# Substitutions in a minibinder designed against a PemK/MazF family toxin

The target was a type II toxin-antitoxin system PemK/MazF family toxin from Alphaproteobacteria.

Target sequence: MVKRGTIVLMVASRAYNKVRPAVVIQSDASTDHFDSLTLCLVTSEPSEGSALRVPIEPTTRNGLKRKSWVQTEKIVTIPQLETRRVIGEVEPNQMREIDIALATHLNLYALAPSQE

Starting binder sequence: QKKYNKFELLDLGFLAYITFNPGDPEESYNHMKKIGKENAKGFDKNSDAYKIYEEFKKSKGDPKKAIEEMKEKLKALAKDNPELEKLFEEQ

The predicted pose of the binder on its target:
């Protein structure tokens, strides 16, 4: 079973059937309850100065072949059956960087701080 | 020519992702050895991806030769097949 932060390969229909790495960004609870998986795409194309794209160096743990960027502005949801090709996982600190970029992209900080 | 369903494309794309990287065939070989067995368990035994991976398993000892043979088999499938040509293209 894949977990949040797992890197899978997918066939991206928007990219004319290109194979792309992608990072699992949905909660593990959602993975247990639904038949889909929500992902951020990963690219090896250098990303110019975007805070929404998290750089990741290739490592044995993450299974990436080249320096890559997690594109937090490119969110897709696909059937779990299409995520069966796992190549690795991100580091916990990288997942926190991805979380920050997602919150920025999705305007989640516009929610007021807790009122307590 | 030959049409592949999405799962076959994923499996062939996985093999291509590992093998078509630039530079160091020994890294691709070691990566395939490390993660290929578990991923290949999900291959359809009648598929082209399964056949190609089984040939890789049979190769002896020479990382460069094993990776080049897999590349050549993948390229042969992509010949005159725009769907696979696009699938194997670097980003």
């Amino acid at each position: 079973m894949v977990k949040r932060g797992t890197i899978v390969l997918m066939v991206a229909s928007r990219a004319y059937n290109k194979v792309r790495p992608a990072v699992v960004i949905q909660s593990d609870a959602s993975t247990d309850h639904f038949d889909s998986l929500t992902l951020c795409l990963v690219t090896s194309e250098p990303s110019e100065g975007s805070a929404l794209r998290v750089p990741i160096e290739p490592t044995t743990r993450n299974g990436l072949k080249r320096k890559s960027w997690v594109q937090t502005e490119k969110i897709v949801t696909i059937p779990q059956l299409e995520t069966r090709r796992v190549i690795g996982e991100v580091e916990p600190n990288q997942m926190r960087e991805i979380d920050i970029a997602l919150a920025t992209h999705l305007n989640l900080y516009a929610l007021a701080p807790s009122q307590e | 020519q030959k049409k592949y369903n999405k799962f076959e494309l994923l499996d062939l794309g996985f093999l291509a992702y590992i093998t078509f990287n630039p530079g160091d065939p020994e890294e691709s070989y070691n990566h395939m050895k490390k993660i290929g067995k578990e991923n290949a368990k999900g291959f359809d035994k009648n598929s082209d991806a399964y056949k190609i991976y089984e040939e890789f398993k049979k190769s002896k000892g020479d990382p460069k030769k094993a990776i080049e043979e897999m590349k050549e088999k993948l390229k042969a499938l992509a010949k005159d097949n725009p769907e696979l040509e696009k699938l194997f293209e670097e980003q």

All structures and binding effects described here were computed, and are plausible estimates rather than measurements.

## 1. L10H and D11S

The first candidate, with L10H and D11S in binder helix 1, ranked far lower than the starting sequence. Binder L10 had rested against target L9, M10, V11 and R85, while D11 formed a salt bridge with R85. The candidate could not be placed reliably. Either a polar ring on this largely hydrophobic patch or the lost charge could have been responsible.

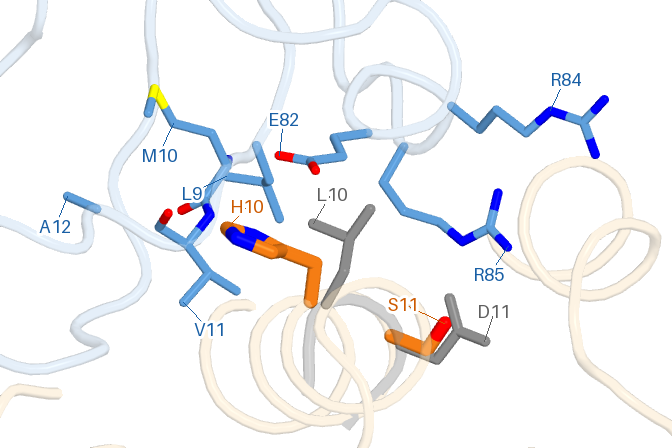
L10H and D11S overlaid on the parent pose near target L9, M10, V11 and R85, with old side chains gray, new ones orange and target residues blue. Only one of the repeated predictions is pictured each time, with dashes for its possible hydrogen bonds; the text follows the consensus of the predictions, so the two can differ.

## 2. L9A and F14Y

Combining L9A and F14Y in helix 1 was predicted to diminish binding greatly. Binder L9 had only grazed target N17 and V19, whereas F14 lay against target L9, R85 and I87. No dependable pose emerged. Burying a hydroxyl there may have been costly, although the alanine could also have contributed.

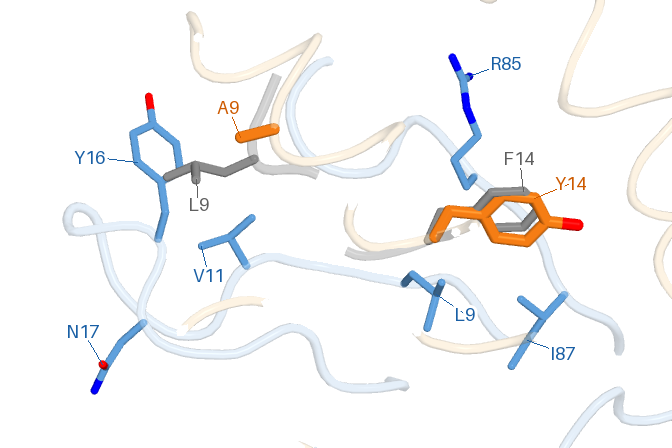
F14Y and L9A with target L9, N17, R85 and I87.

## 3. L9F and G13W

With L9F and G13W, also in helix 1, the modelled interaction became much weaker. Both original residues had lightly touched target V19, and L9 also reached N17. The binding mode became uncertain, perhaps because the aromatic rings lacked room, particularly in place of glycine.

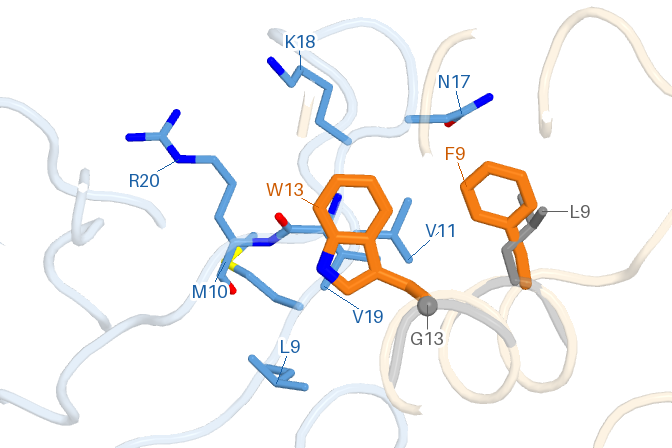
L9F and G13W overlaid on the parent pose near target N17, K18 and V19.

## 4. D11E and K86Y

The predicted effect of D11E in helix 1 and K86Y in helix 5 was strongly negative. Binder D11 had paired with target R85, and K86 had skimmed target Y16. No reliable complex was obtained. Glutamate preserved the charge, so its extra length or the new tyrosine was the likelier cause.

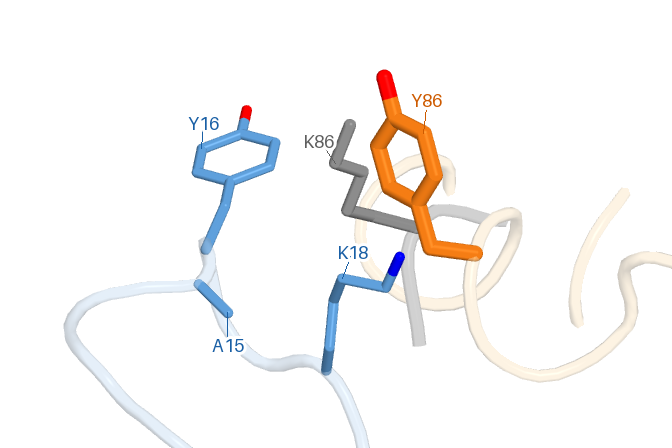
K86Y overlaid on the parent pose near target A15, Y16 and K18.

## 5. E90Q

E90Q alone, in helix 5, ranked lower. The glutamate had made marginal contact with target K18 and R66, while the glutamine settled against K18. Neutralizing an acid near these basic residues may have removed an attraction that mattered in this parent sequence.

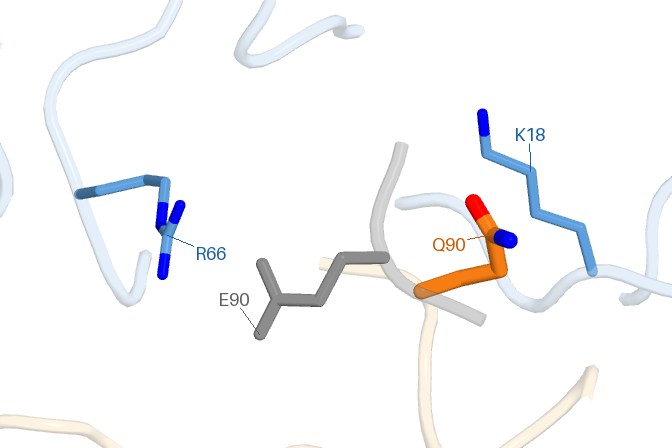
E90Q with target K18 and R66.

## 6. F7I and E83T

A candidate carrying F7I in helix 1 and E83T in helix 5 ranked far lower. Binder F7 had covered target L81 and E82, and E83 had hydrogen-bonded to target N17. The pose became unreliable. Both replacements were shorter and branched near the backbone, but their effects could not be separated here.

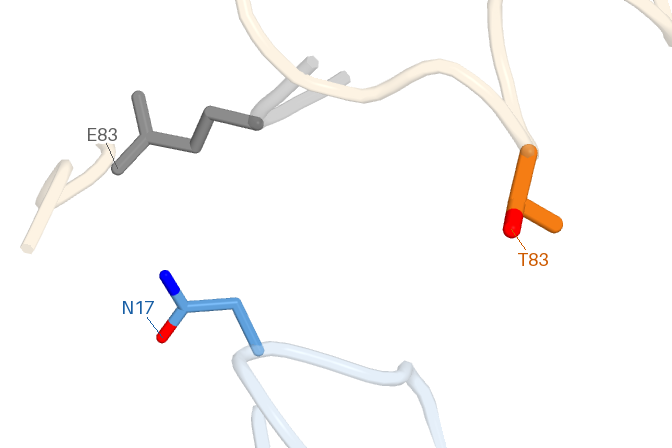
E83T overlaid on the parent pose beside target N17.

## 7. F7K and G42D

The modelled interaction weakened with F7K in helix 1 and G42D in helix 2. Binder F7 had contacted target L81 and E82, and the G42 backbone had hydrogen-bonded to target R85. Although each new charge might have complemented a nearby target residue, no convincing pose resulted. Losing the aromatic ring was one possible reason.

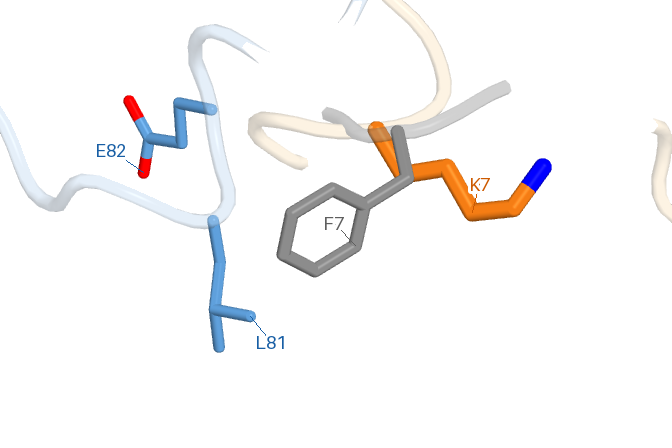
F7K overlaid on the parent pose near target L81 and E82.

## 8. L87K

L87K, in helix 5, was predicted to diminish binding sharply. The leucine had leaned on target K18 and V19, and the lysine candidate found no trustworthy placement. A positive charge was probably ill suited to a site between a valine and another lysine.

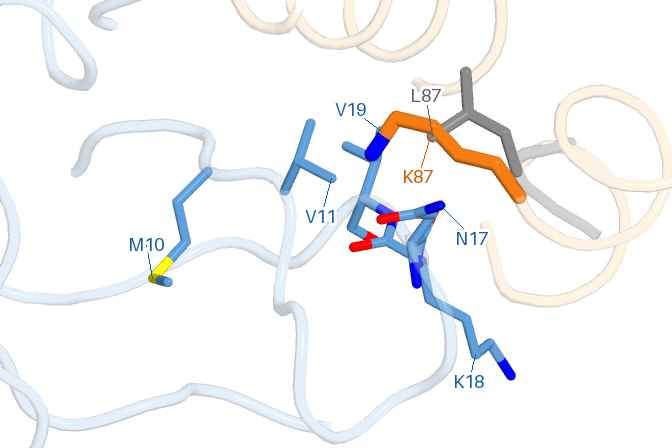
L87K overlaid on the parent pose near target N17, K18 and V19.

## 9. F43Y

For F43Y, in the loop after helix 2, the predicted effect was large and negative. The phenylalanine had lain against target R85, and with tyrosine the pose was uncertain. Since only a hydroxyl was added, the ring tip may have lacked space or a hydrogen-bonding partner.

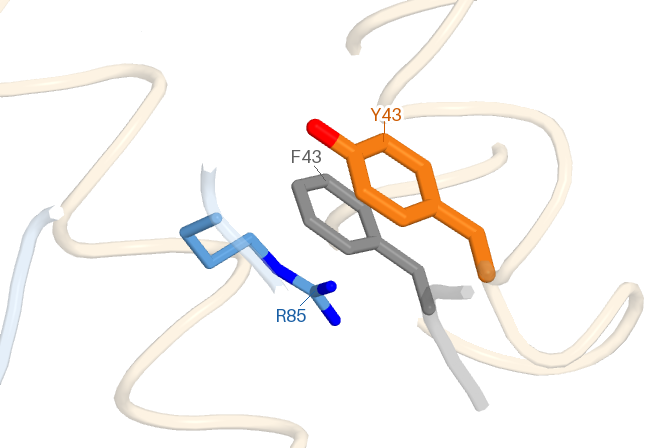
F43Y beside target R85.

## 10. N39V

The helix 2 substitution N39V ranked far lower. Binder N39 had touched target R85, hydrogen-bonded to it through its own backbone, and also bonded to the target V86 backbone. No reliable pose remained, plausibly because valine offers no side-chain hydrogen bond and is less comfortable in a helix.

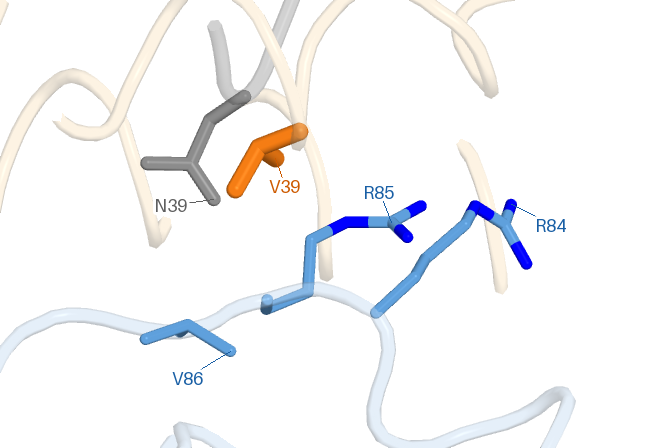
N39V with target R84, R85 and V86.

## 11. G42S and L87M

Together, G42S in helix 2 and L87M in helix 5 were predicted to boost binding, and this candidate became the parent sequence. Binder S42 hydrogen-bonded to target R85, as the glycine backbone had done. M87 kept the leucine's contact with target V19 but exchanged K18 for N17. A small hydroxyl and a flexible, uncharged chain both appeared compatible with their sites, though neither could be credited alone.

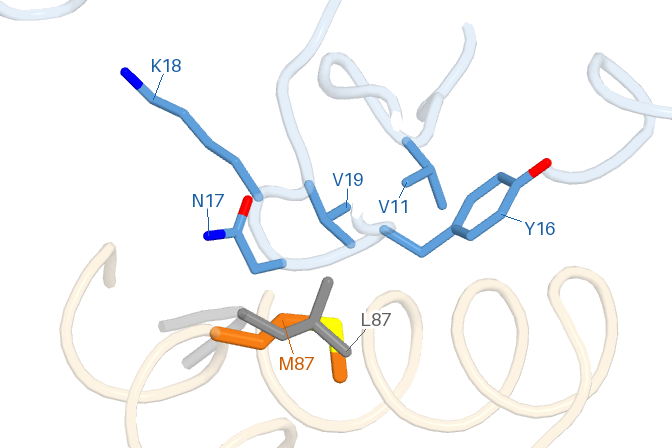
L87M with target N17, K18 and V19.

## 12. L10V and Q91R

The modelled interaction became far weaker with L10V in helix 1 and Q91R at the C-terminus. Binder L10 had sat against target L9, M10, V11 and R85, and the Q91 backbone had hydrogen-bonded to target R66. The candidate lacked a dependable pose. Valine may have underfilled the patch, or the new arginine may have been repelled by R66.

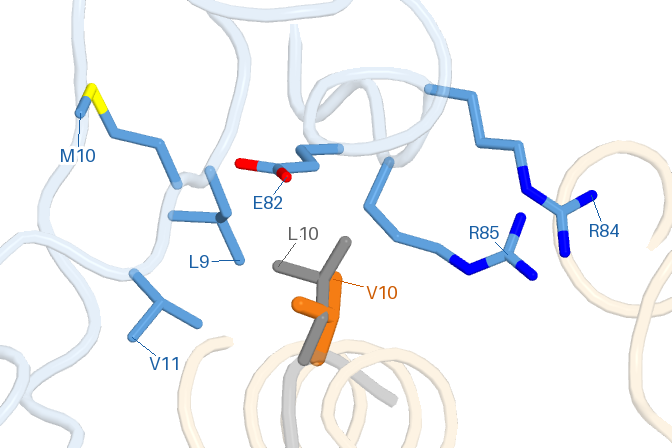
L10V with target L9, M10, V11 and R85.

## 13. L9R and I35K

L9R in helix 1 with I35K in helix 2 left the ranking essentially unchanged, so the parent sequence was retained. Binder R9 reached target Y16, whereas the leucine had brushed V19. K35 preserved the isoleucine's contact with target I87, presumably through its aliphatic stem. Elsewhere, binder Q91 lost its backbone bond to target R66. The changes were either individually tolerated or mutually offsetting.

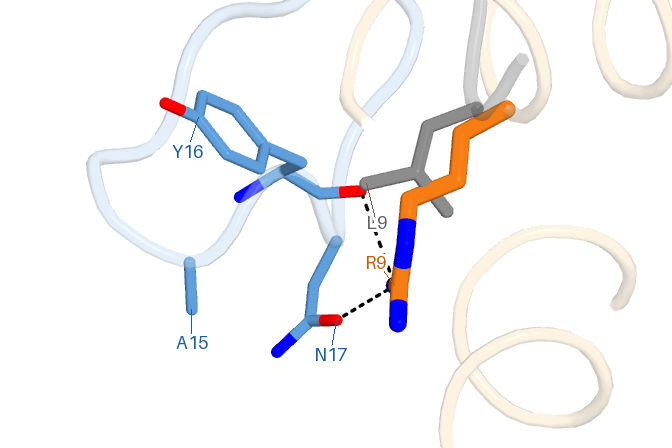
L9R with target A15, Y16 and N17.

## 14. S42Q

S42Q, in helix 2, had a strongly negative predicted effect. The serine had hydrogen-bonded to target R85, but glutamine instead lay against R84 and bonded to its side chain and backbone. Binder N39 also lost its backbone bond to R85. The longer residue apparently disturbed the arrangement around R85, at a cost that its new bonds did not repay.

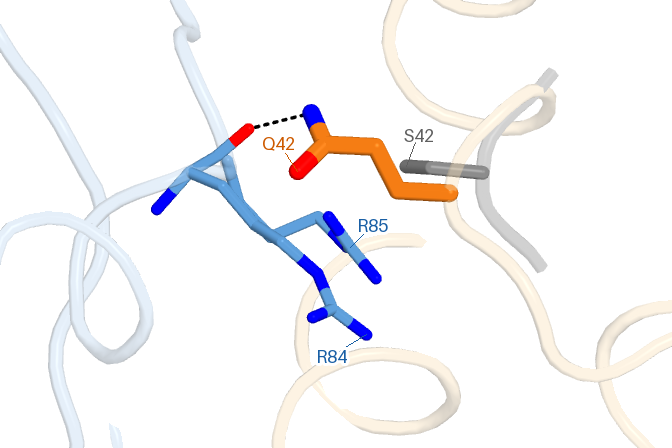
S42Q with target R84 and R85.

## 15. E83T

On its own, E83T in helix 5 ranked higher and was carried forward. In this parent sequence the glutamate had no consistent target contact, whereas threonine nestled against target N17. Binder M87 gained a backbone-to-backbone hydrogen bond with N17, L10 reached target E82, and the F20 backbone bonded to target K65. The compact side chain may have let helix 5 seat more closely. This cast suspicion on F7I in candidate 6, although the parent had since changed.

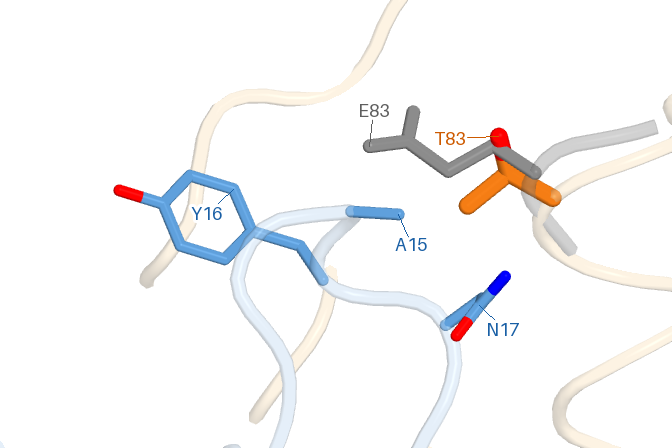
E83T with target A15, Y16 and N17.

## 16. D11S and F43M

Pairing D11S in helix 1 with F43M in the loop after helix 2 was predicted to diminish binding severely. Both original residues had engaged target R85, D11 through a salt bridge and F43 through its ring. The complex could not be modelled reliably, consistent with the arginine needing one or both partners.

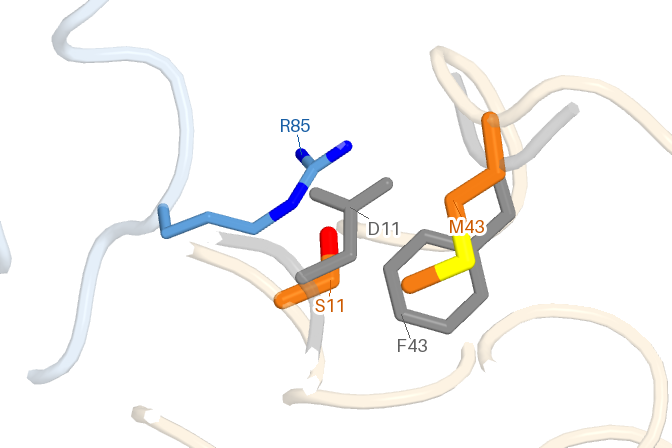
D11S and F43M overlaid on the parent pose beside target R85.

## 17. K6E and Q91M

The candidate with K6E in helix 1 and Q91M at the C-terminus ranked lower. Binder K6 had touched target Y16 and formed a salt bridge with E82. E6 contacted target V11 and paired with R14, but lay near the like charge of E82. M91 retained the backbone bond to target R66.

Binder F7 lost target L81 and E82, binder L9 moved from Y16 to N17, and binder Y17 and I18 gained target L64 and I87, respectively. Repulsion may have shifted helix 1, though Q91M could not be excluded.

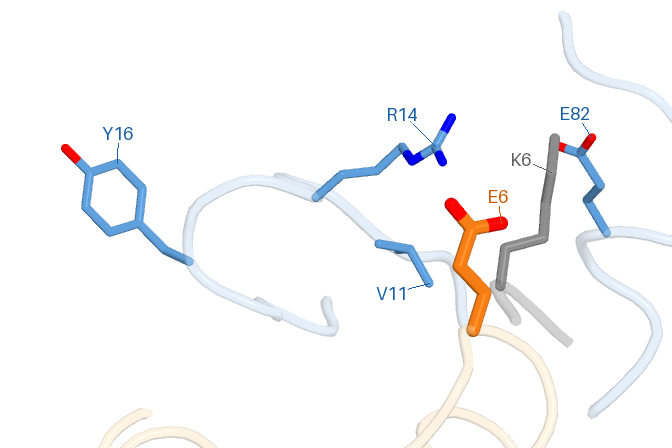
K6E with target V11, R14, Y16 and E82.

## 18. I35G and T83R

With I35G in helix 2 and T83R in helix 5, the modelled interaction was much weaker. Binder I35 had contacted target I87, and T83 target N17. No credible pose was found. Glycine removed a hydrophobic side chain and may have loosened the helix, while arginine may have crowded N17.

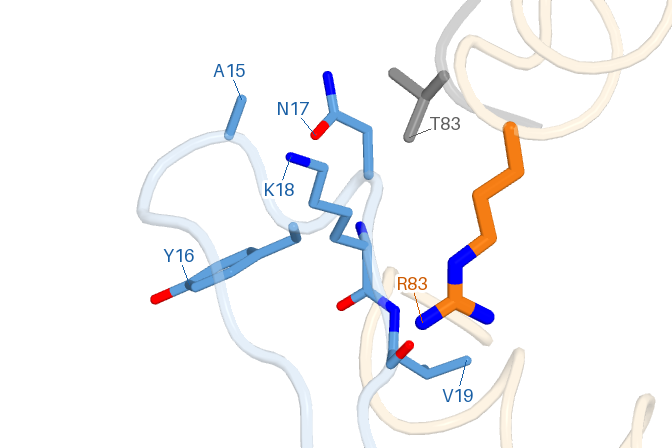
T83R overlaid on the parent pose near target Y16, N17 and K18.

## 19. N21Q and E90Q

The predicted effect of N21Q, in the loop after helix 1, with E90Q in helix 5 was positive, and both were kept. Binder Q21 rested against target K65, which the shorter asparagine had only grazed. Q90 gave up the glutamate's salt bridge to target K18 and only skimmed N17 and K18. Binder K34 gained contact with target T60 and a bond to its backbone, while the hydrogen bonds from binder F20 to target K65 and from binder H31 to target I87 disappeared.

Because E90Q alone had ranked lower, N21Q was the likelier contributor, but it was never tested separately and the parent sequences differed.

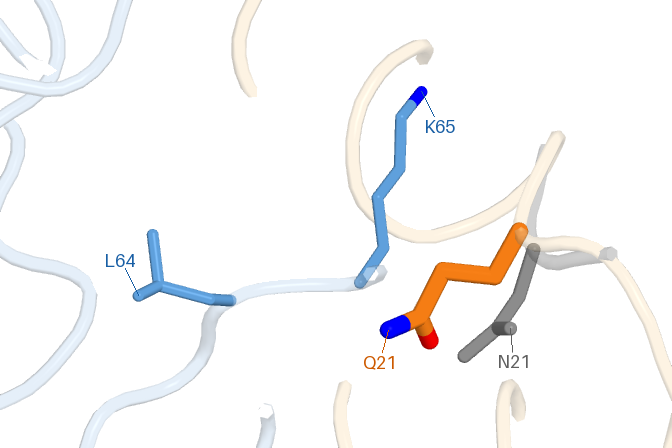
N21Q with target L64 and K65.

## The final design and the target's preferences

Candidate 19 was the best overall and ranked far higher than the start, with a confidently predicted interface. It carried N21Q, G42S, E83T, M87 in place of leucine (L87M), and E90Q.

Final binder sequence: QKKYNKFELLDLGFLAYITFQPGDPEESYNHMKKIGKENAKSFDKNSDAYKIYEEFKKSKGDPKKAIEEMKEKLKALAKDNPTLEKMFEQQ

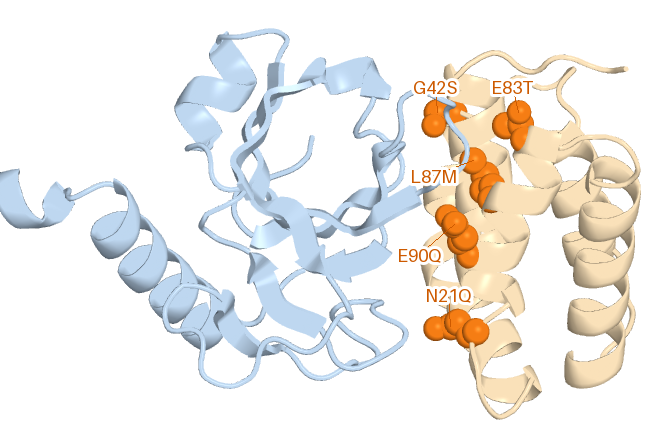
The final complex, with the target pale blue, the binder pale orange and side chains that differ from the start as orange spheres.

The predictions favored surrounding target R85 with an acid at binder position 11, asparagine at 39, a small residue such as serine at 42 and phenylalanine at 43. Beside this cluster, binder L10, F14, Y17 and I35 covered the hydrophobic surface formed by target L9, M10, V11 and I87, while K6 and F7 met target E82 and L81. Much of the support for keeping the helix 1 residues came from paired substitutions and was therefore tentative.

Along target N17 and V19, the predictions favored compact threonine at binder position 83 and an uncharged, hydrophobic chain at 87. Glutamine at 21 appeared to suit target K65. The clearest substitutions to avoid were valine at 39, glutamine at 42, tyrosine at 43 and lysine at 87, each of which alone greatly weakened predicted binding.